Designing a minibinder against a BLUF domain-containing protein

The target is a BLUF domain-containing protein from Rhodothermales.

Target sequence: MTDPVEILGHEPDPLHALAYLSTPTVPFSDDAVNDLLLASRTWNAMHAITGKLIVLEDDGEVVRFAQWIEGPRSELDACIRRIVADDRHASIDVRRRGPVEARRFPDWDMAFSHADAVSFEGQSGELTGTPR

Starting binder: MSKLEKKILPVAKMVFNYVVEKAVENYGYDPDDVDEELVDWATELFEKIIRRVFRDKREFDIAKKMYEKLLKELQ

Co-folded model of the target and the binder:
Amino acid sequence: MTDPVEILGHEPDPLHALAYLSTPTVPFSDDAVNDLLLASRTWNAMHAITGKLIVLEDDGEVVRFAQWIEGPRSELDACIRRIVADDRHASIDVRRRGPVEARRFPDWDMAFSHADAVSFEGQSGELTGTPR
Amino acid sequence: MSKLEKKILPVAKMVFNYVVEKAVENYGYDPDDVDEELVDWATELFEKIIRRVFRDKREFDIAKKMYEKLLKELQ
Repeated sequence: MTDPVEILGHEPDPLHALAYLSTPTVPFSDDAVNDLLLASRTWNAMHAITGKLIVLEDDGEVVRFAQWIEGPRSELDACIRRIVADDRHASIDVRRRGPVEARRFPDWDMAFSHADAVSFEGQSGELTGTPR
Repeated sequence: MSKLEKKILPVAKMVFNYVVEKAVENYGYDPDDVDEELVDWATELFEKIIRRVFRDKREFDIAKKMYEKLLKELQ
């Protein structure tokens, strides 16, 4: 019988990543953001996905999401379908999609931070994994 | 249910369903004739996932209790 750890850590496909921005279609309170994080971390833990979510705020309100996700290609494709189907956000702006050599957030089912939406331009390179 | 239990239950159900799916996919798991080794395997997988999601011991213990109920209902 296969060790359960091997199920979670198995990578049958090459690593891929997606970096995107999107716009909420509903208000996101702190509780709603926490619920989103909990669901995302759970799904990611089950599907060998790691990544980071940045909640972009203007005057204390969530106005955009920025996300990096990474994992085996088949699992990432399933994650992308889930992201596209989620009607709590729209105007999905893909900044990077494709193979990557290594995970950027290997210890994080979903790392999380807040950032100011106006000043985020200086942080977008961190999200997309700008080459050295 | 408490606010905490309402938070945890959807996660516990999601992970339980995933673990059952993996048991079926990998071992031909039969919920009506389950051996102890397969149950231990499934339990270890559930705990591994839940420990990553709920780092608070209280939350973990609640999720584990929910798993035990779900497992009994399946058998």

All structures and binding effects here are computed, and would need experiments to confirm them.

What happens when the binder takes P10L in helix 1 together with M66L in helix 3? Neither Pro10 nor Met66 makes steady contact with the target.

Prediction: The pair is computed to be strongly favorable and becomes the parent sequence, on which further mutations are made. Leu10 only grazes target Leu38 and Ala39, and Leu66 has no steady partner. The binder shifts, however: its Met14 gains target Trp43 and its Val53 gains target Leu38 and Arg41, while its Leu45 and Ile49 leave target Leu8. Removing a proline plausibly steadies helix 1, though neither mutation is tested alone.

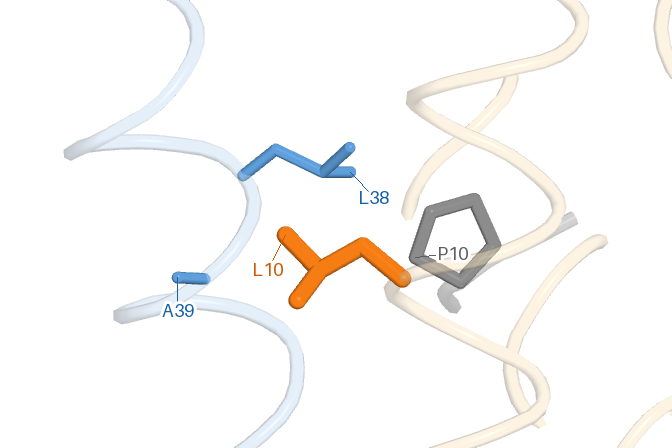
P10L beside target Leu38 and Ala39, with the old side chain gray, the new one orange and target residues blue. Only one of the repeated predictions is pictured each time, with dashes for its possible hydrogen bonds; the text goes by what most predictions agree on, which may be fewer bonds.

What does R52T do in helix 2? Binder Arg52 rests against target Ala45 and forms a salt bridge with target Asp109.

Prediction: The modelled interaction gets much weaker, and the parent sequence stays. Thr52 hardly reaches either partner, and a short, neutral side chain cannot make the salt bridge, which likely explains the loss.

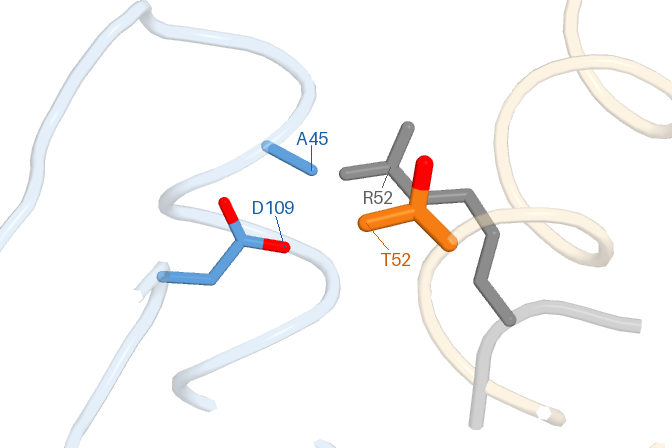
R52T with target Ala45 and Asp109.

Binder Lys7 in helix 1 and Phe54 in the loop after helix 2 both lean on target Leu38. How do K7Y and F54G fare together?

Prediction: They rank far lower and are dropped. No reliable binding arrangement emerges. Glycine removes a hydrophobic ring and tyrosine adds rigid bulk, so either could disturb the packing around target Leu38.

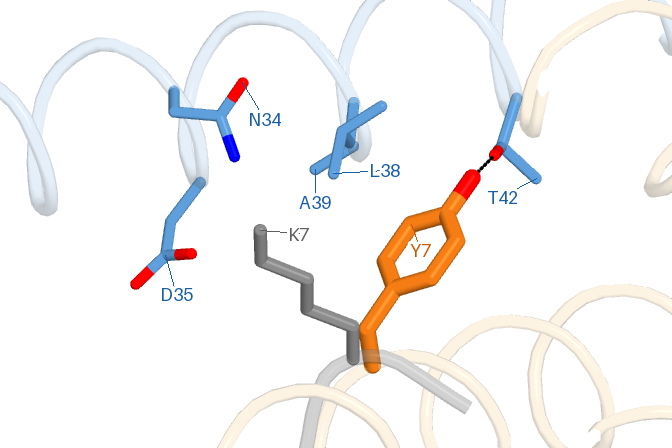
K7Y with target Asn34, Asp35, Leu38, Ala39 and Thr42.

Return to binder Arg52, with its contacts to target Ala45 and Asp109. What would you expect from R52I?

Prediction: It underperforms the parent sequence in silico. Ile52 keeps the contact with target Ala45 but loses Asp109, suggesting that packing alone cannot replace the charge pair.

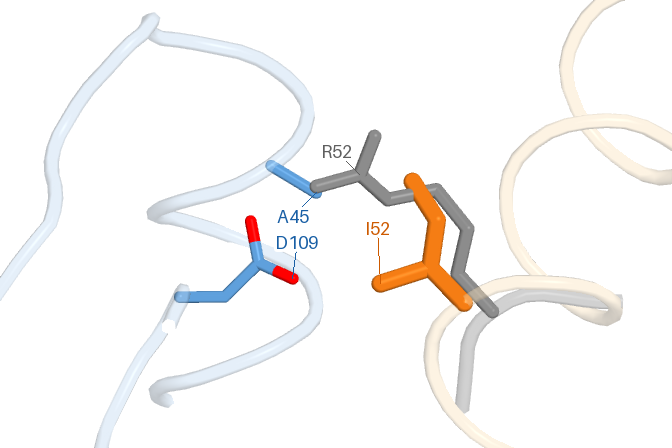
R52I with target Ala45 and Asp109.

In helix 1, binder Met14 lies against target Ala39, Thr42 and Trp43, and binder Val15 against target Met46. What follows from M14F with V15P?

Prediction: This round is expected to hurt badly, and yields no convincing complex. Proline probably disrupts the helix, and phenylalanine may not fit where flexible methionine does, but their effects cannot be separated.

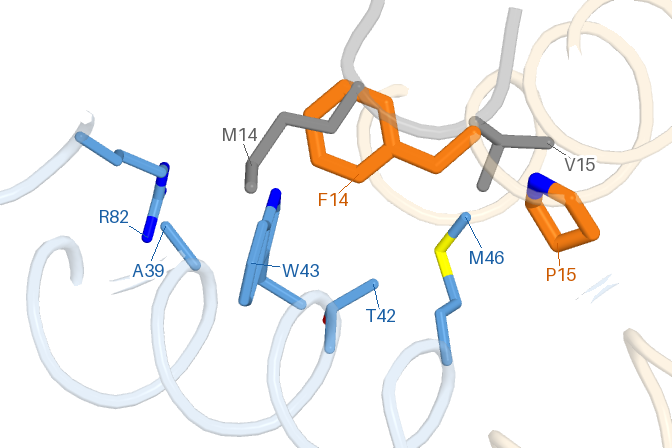
M14F and V15P with target Ala39, Thr42, Trp43, Met46 and Arg82.

Binder Val11 in helix 1 touches target Leu38, while the binder's loop residue Arg55 sits near the like charge of target Arg41. Where does V11F with R55E land?

Prediction: It ranks far lower, and the binder cannot be placed with confidence. Glutamate should in principle suit a nearby arginine, so crowding by Phe11 is the likelier cause, though unproven.

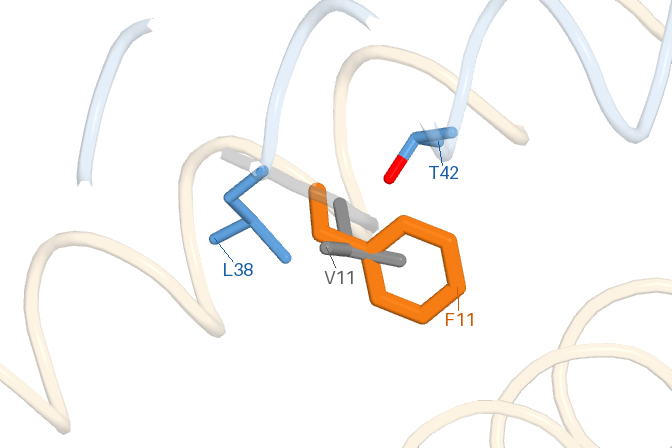
V11F overlaid on the parent's pose, with target Leu38 and Thr42.

How about I49G? In helix 2, binder Ile49 covers target Ala45 and Met46.

Prediction: The mutation is computed to be highly unfavorable, leaving no dependable pose. Glycine gives up the hydrophobic side chain and tends to loosen helices, and both effects probably count.

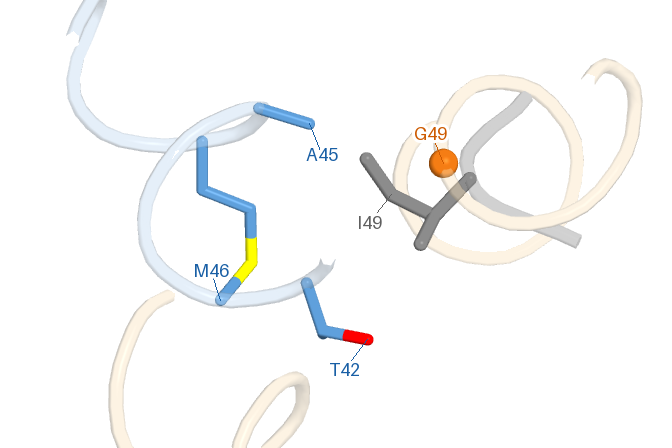
I49G overlaid on the parent's pose, with target Thr42, Ala45 and Met46.

Binder Val53, also in helix 2, meets target Leu38 and Arg41. What does one more carbon do in V53I?

Prediction: The modelled interaction gets weaker, so valine stays. Ile53 touches target Arg41 and Thr42 but leaves Leu38. Binder Phe54 also loses target Leu38, and binder Val15 loses target Met46, as if the added bulk nudges the surfaces out of register.

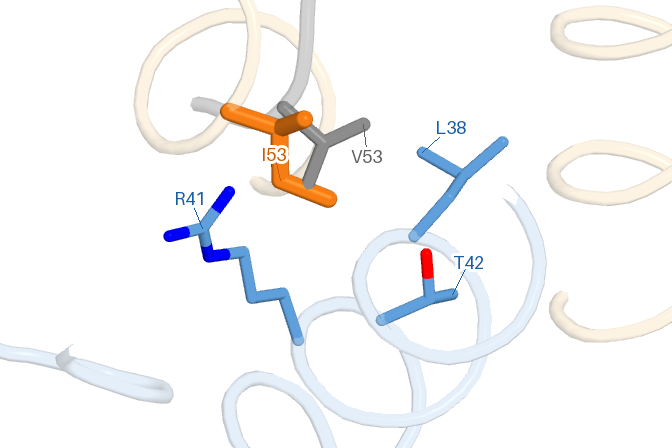
V53I with target Leu38, Arg41 and Thr42.

What if helix 1 takes K3N and V11S? Binder Lys3 forms a salt bridge with target Asp31, and binder Val11 contacts target Leu38.

Prediction: The pair greatly underperforms in silico. Asn3 has no steady partner, while Ser11 touches and hydrogen-bonds to target Thr42. The binder moves, bringing its Lys7 to target Asp31 and Asp35 and its Lys48 to target Ile7. Meanwhile binder Met14, Tyr18 and Ile49 lose target Trp43, His47 and Met46, respectively. The new contacts apparently do not repay the lost packing.

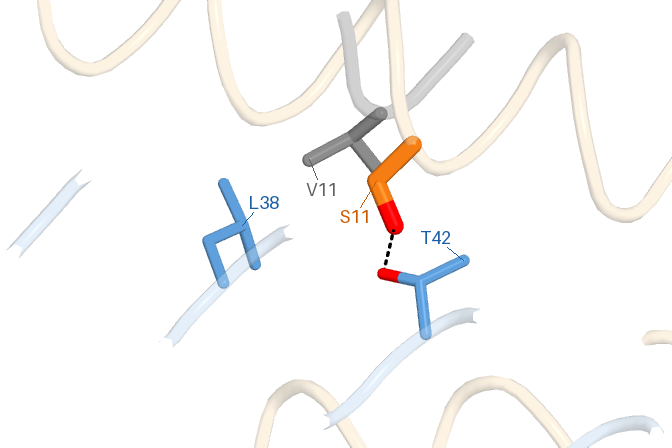
V11S with target Leu38 and Thr42.

Binder Lys7 rests on target Leu38, and binder Leu10 brushes target Leu38 and Ala39. How does K7Y behave alongside L10V?

Prediction: This combination ranks far lower, with no trustworthy pose. Tyr7 has now appeared in two such rounds, which makes it a suspect, but valine also favors helices less than leucine does.

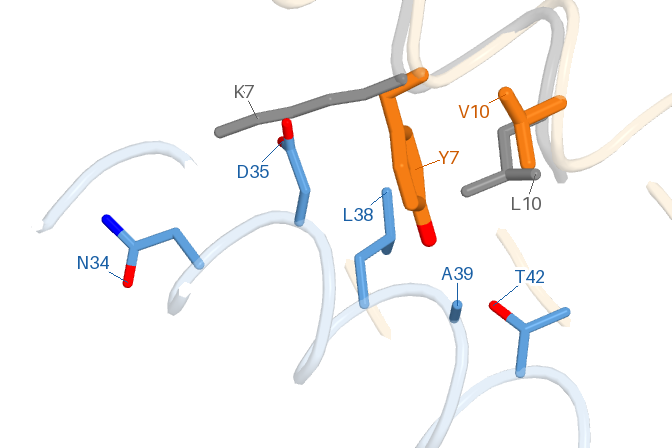
K7Y and L10V overlaid on the parent's pose, with target Asn34, Asp35, Leu38, Ala39 and Thr42.

And L10I with V15F? These alter the light touch of binder Leu10 on target Leu38 and Ala39, and the contact of binder Val15 with target Met46.

Prediction: Together they are expected to hurt greatly, and no clear binding mode appears. A ring may be too large beside target Met46, although the branched Ile10 could share the blame.

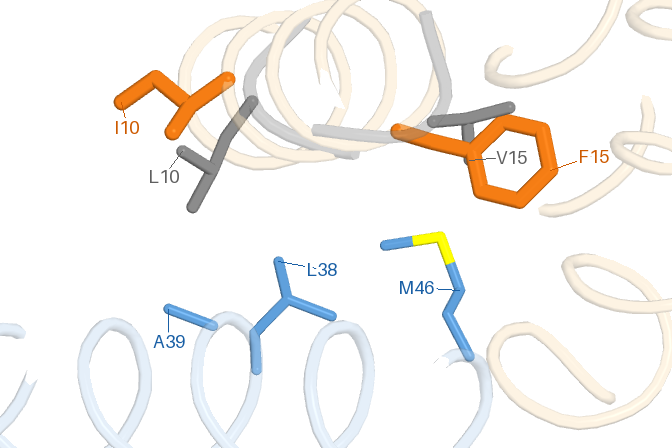
V15F and L10I overlaid on the parent's pose, with target Leu38, Ala39 and Met46.

Binder Lys7 lies against a hydrophobic residue, target Leu38. What does K7L do on its own?

Prediction: It is computed to be very unfavorable. Leu7 keeps target Leu38 and adds Asp35, so lost packing does not explain the result. Perhaps lysine's positive charge suits the acidic neighborhood of target Asp31 and Asp35.

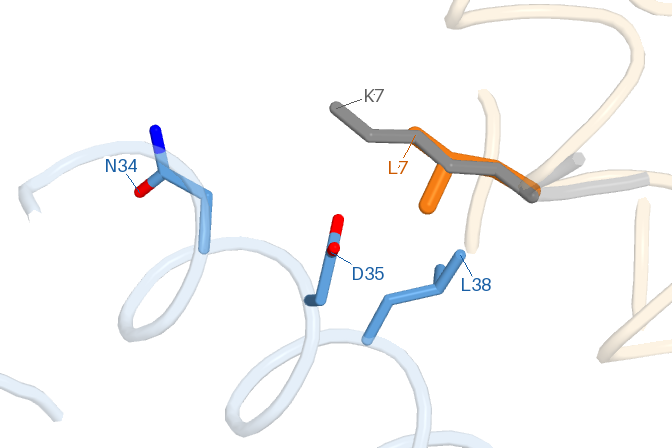
K7L with target Asn34, Asp35 and Leu38.

In helix 2, binder Leu45 touches target Met46, while binder Arg55 remains near target Arg41. What is the net effect of L45D and R55M?

Prediction: The design ranks lower and is set aside. Neither new residue holds a steady target contact. Losing hydrophobic cover on target Met46 may outweigh any relief from charge repulsion.

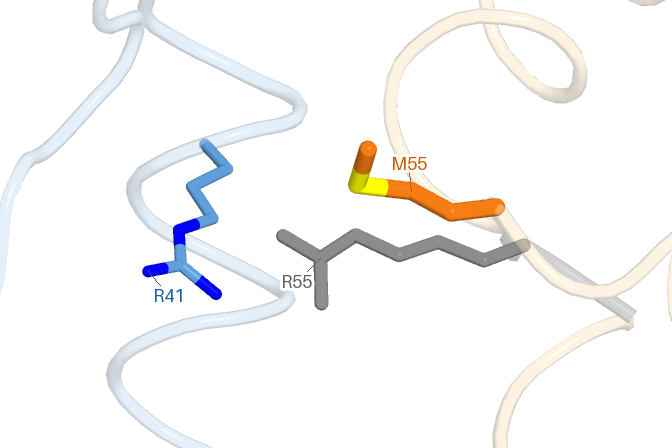
R55M with target Arg41.

Binder Phe60 in helix 3 has no lasting contact with the target. What comes of F60W?

Prediction: It outperforms in silico and joins P10L and M66L in the parent sequence. Trp60 has no steady target partner either, so contacts do not explain the gain. The larger ring might support the binder's own fold.

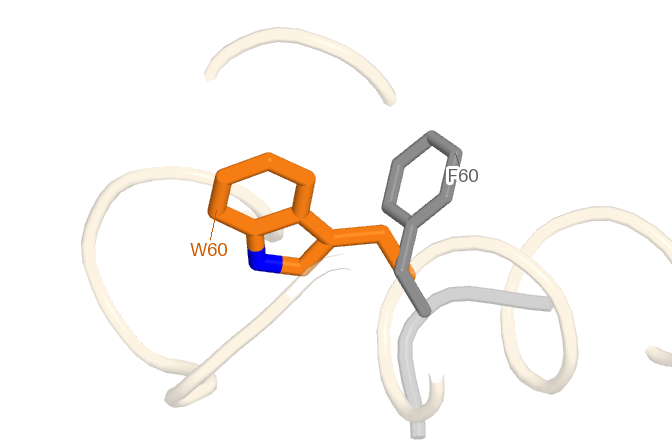
F60W, with no target residue close enough to draw.

In this parent sequence, binder Val11 touches both target Leu38 and Thr42. How does V11I compare?

Prediction: The modelled interaction gets far weaker, and valine is retained. Ile11 keeps only target Thr42. Binder Met14 gains target Met46, but binder Val53 loses target Arg41 and binder Phe54 loses target Leu38. This site seems to have little room for even one extra carbon.

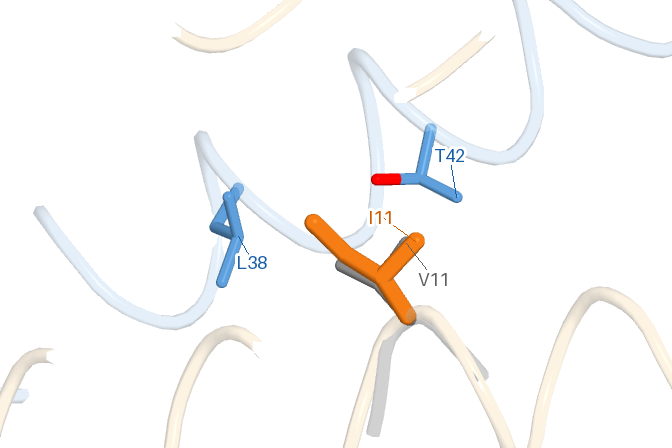
V11I with target Leu38 and Thr42.

Binder Leu10 still only skims target Leu38 and Ala39. What would L10M do?

Prediction: The ranking is essentially unchanged, and Leu10 stays. Met10 settles more fully against both target residues, which suggests that closer packing here adds little.

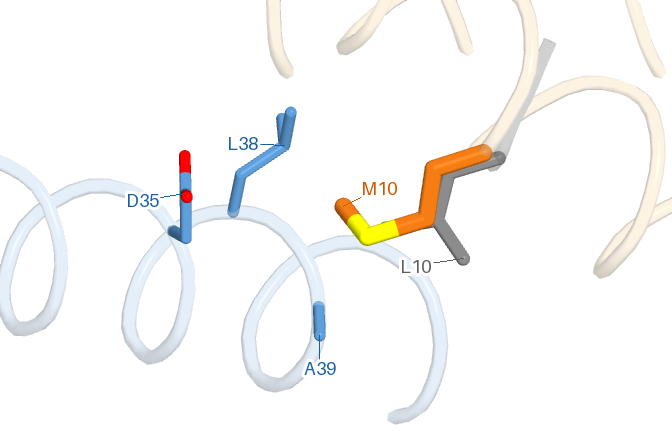
L10M with target Asp35, Leu38 and Ala39.

The best design therefore carries P10L, F60W and M66L. It ranks far higher than the start and has a confidently predicted interface, although none of the three new residues makes substantial contact with the target.

Final binder: MSKLEKKILLVAKMVFNYVVEKAVENYGYDPDDVDEELVDWATELFEKIIRRVFRDKREWDIAKKLYEKLLKELQ

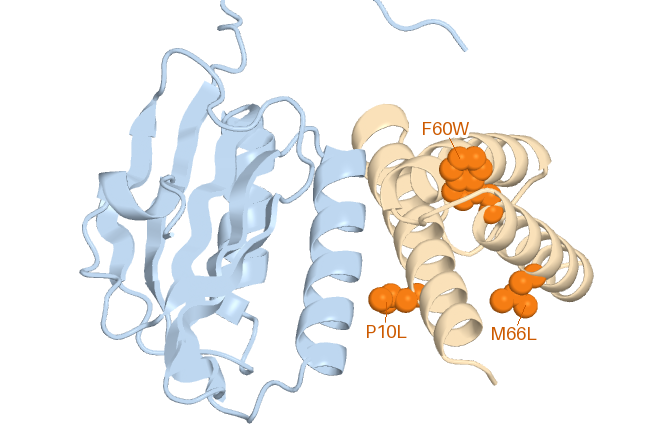
The final complex, with the target pale blue, the binder pale orange and side chains that differ from the start as orange spheres.

So what does this target want? The predictions favor closely fitted hydrophobic side chains along the target helix from Leu38 to Met46. On the binder, that means small valines at 11 and 53 and isoleucine at 49. Binder Met14, Val15, Leu45 and Phe54 complete this surface, though the evidence for them comes from paired mutations.

Around that patch, the predictions favor binder Arg52, which pairs with target Asp109, and lysine at binder position 7. The modelled complex also has salt bridges from binder Lys3 and Lys22 to target Asp31 and Glu75, and a hydrogen bond from binder Tyr18 to the backbone of target Met46, none tested alone. Beyond these contacts, the predictions favor leucine or methionine at binder position 10, in the company of Leu66, and tryptophan at 60. They argue against extra bulk at the valines, removing the charge at 7 or 52, and putting glycine or proline in the contacting helices.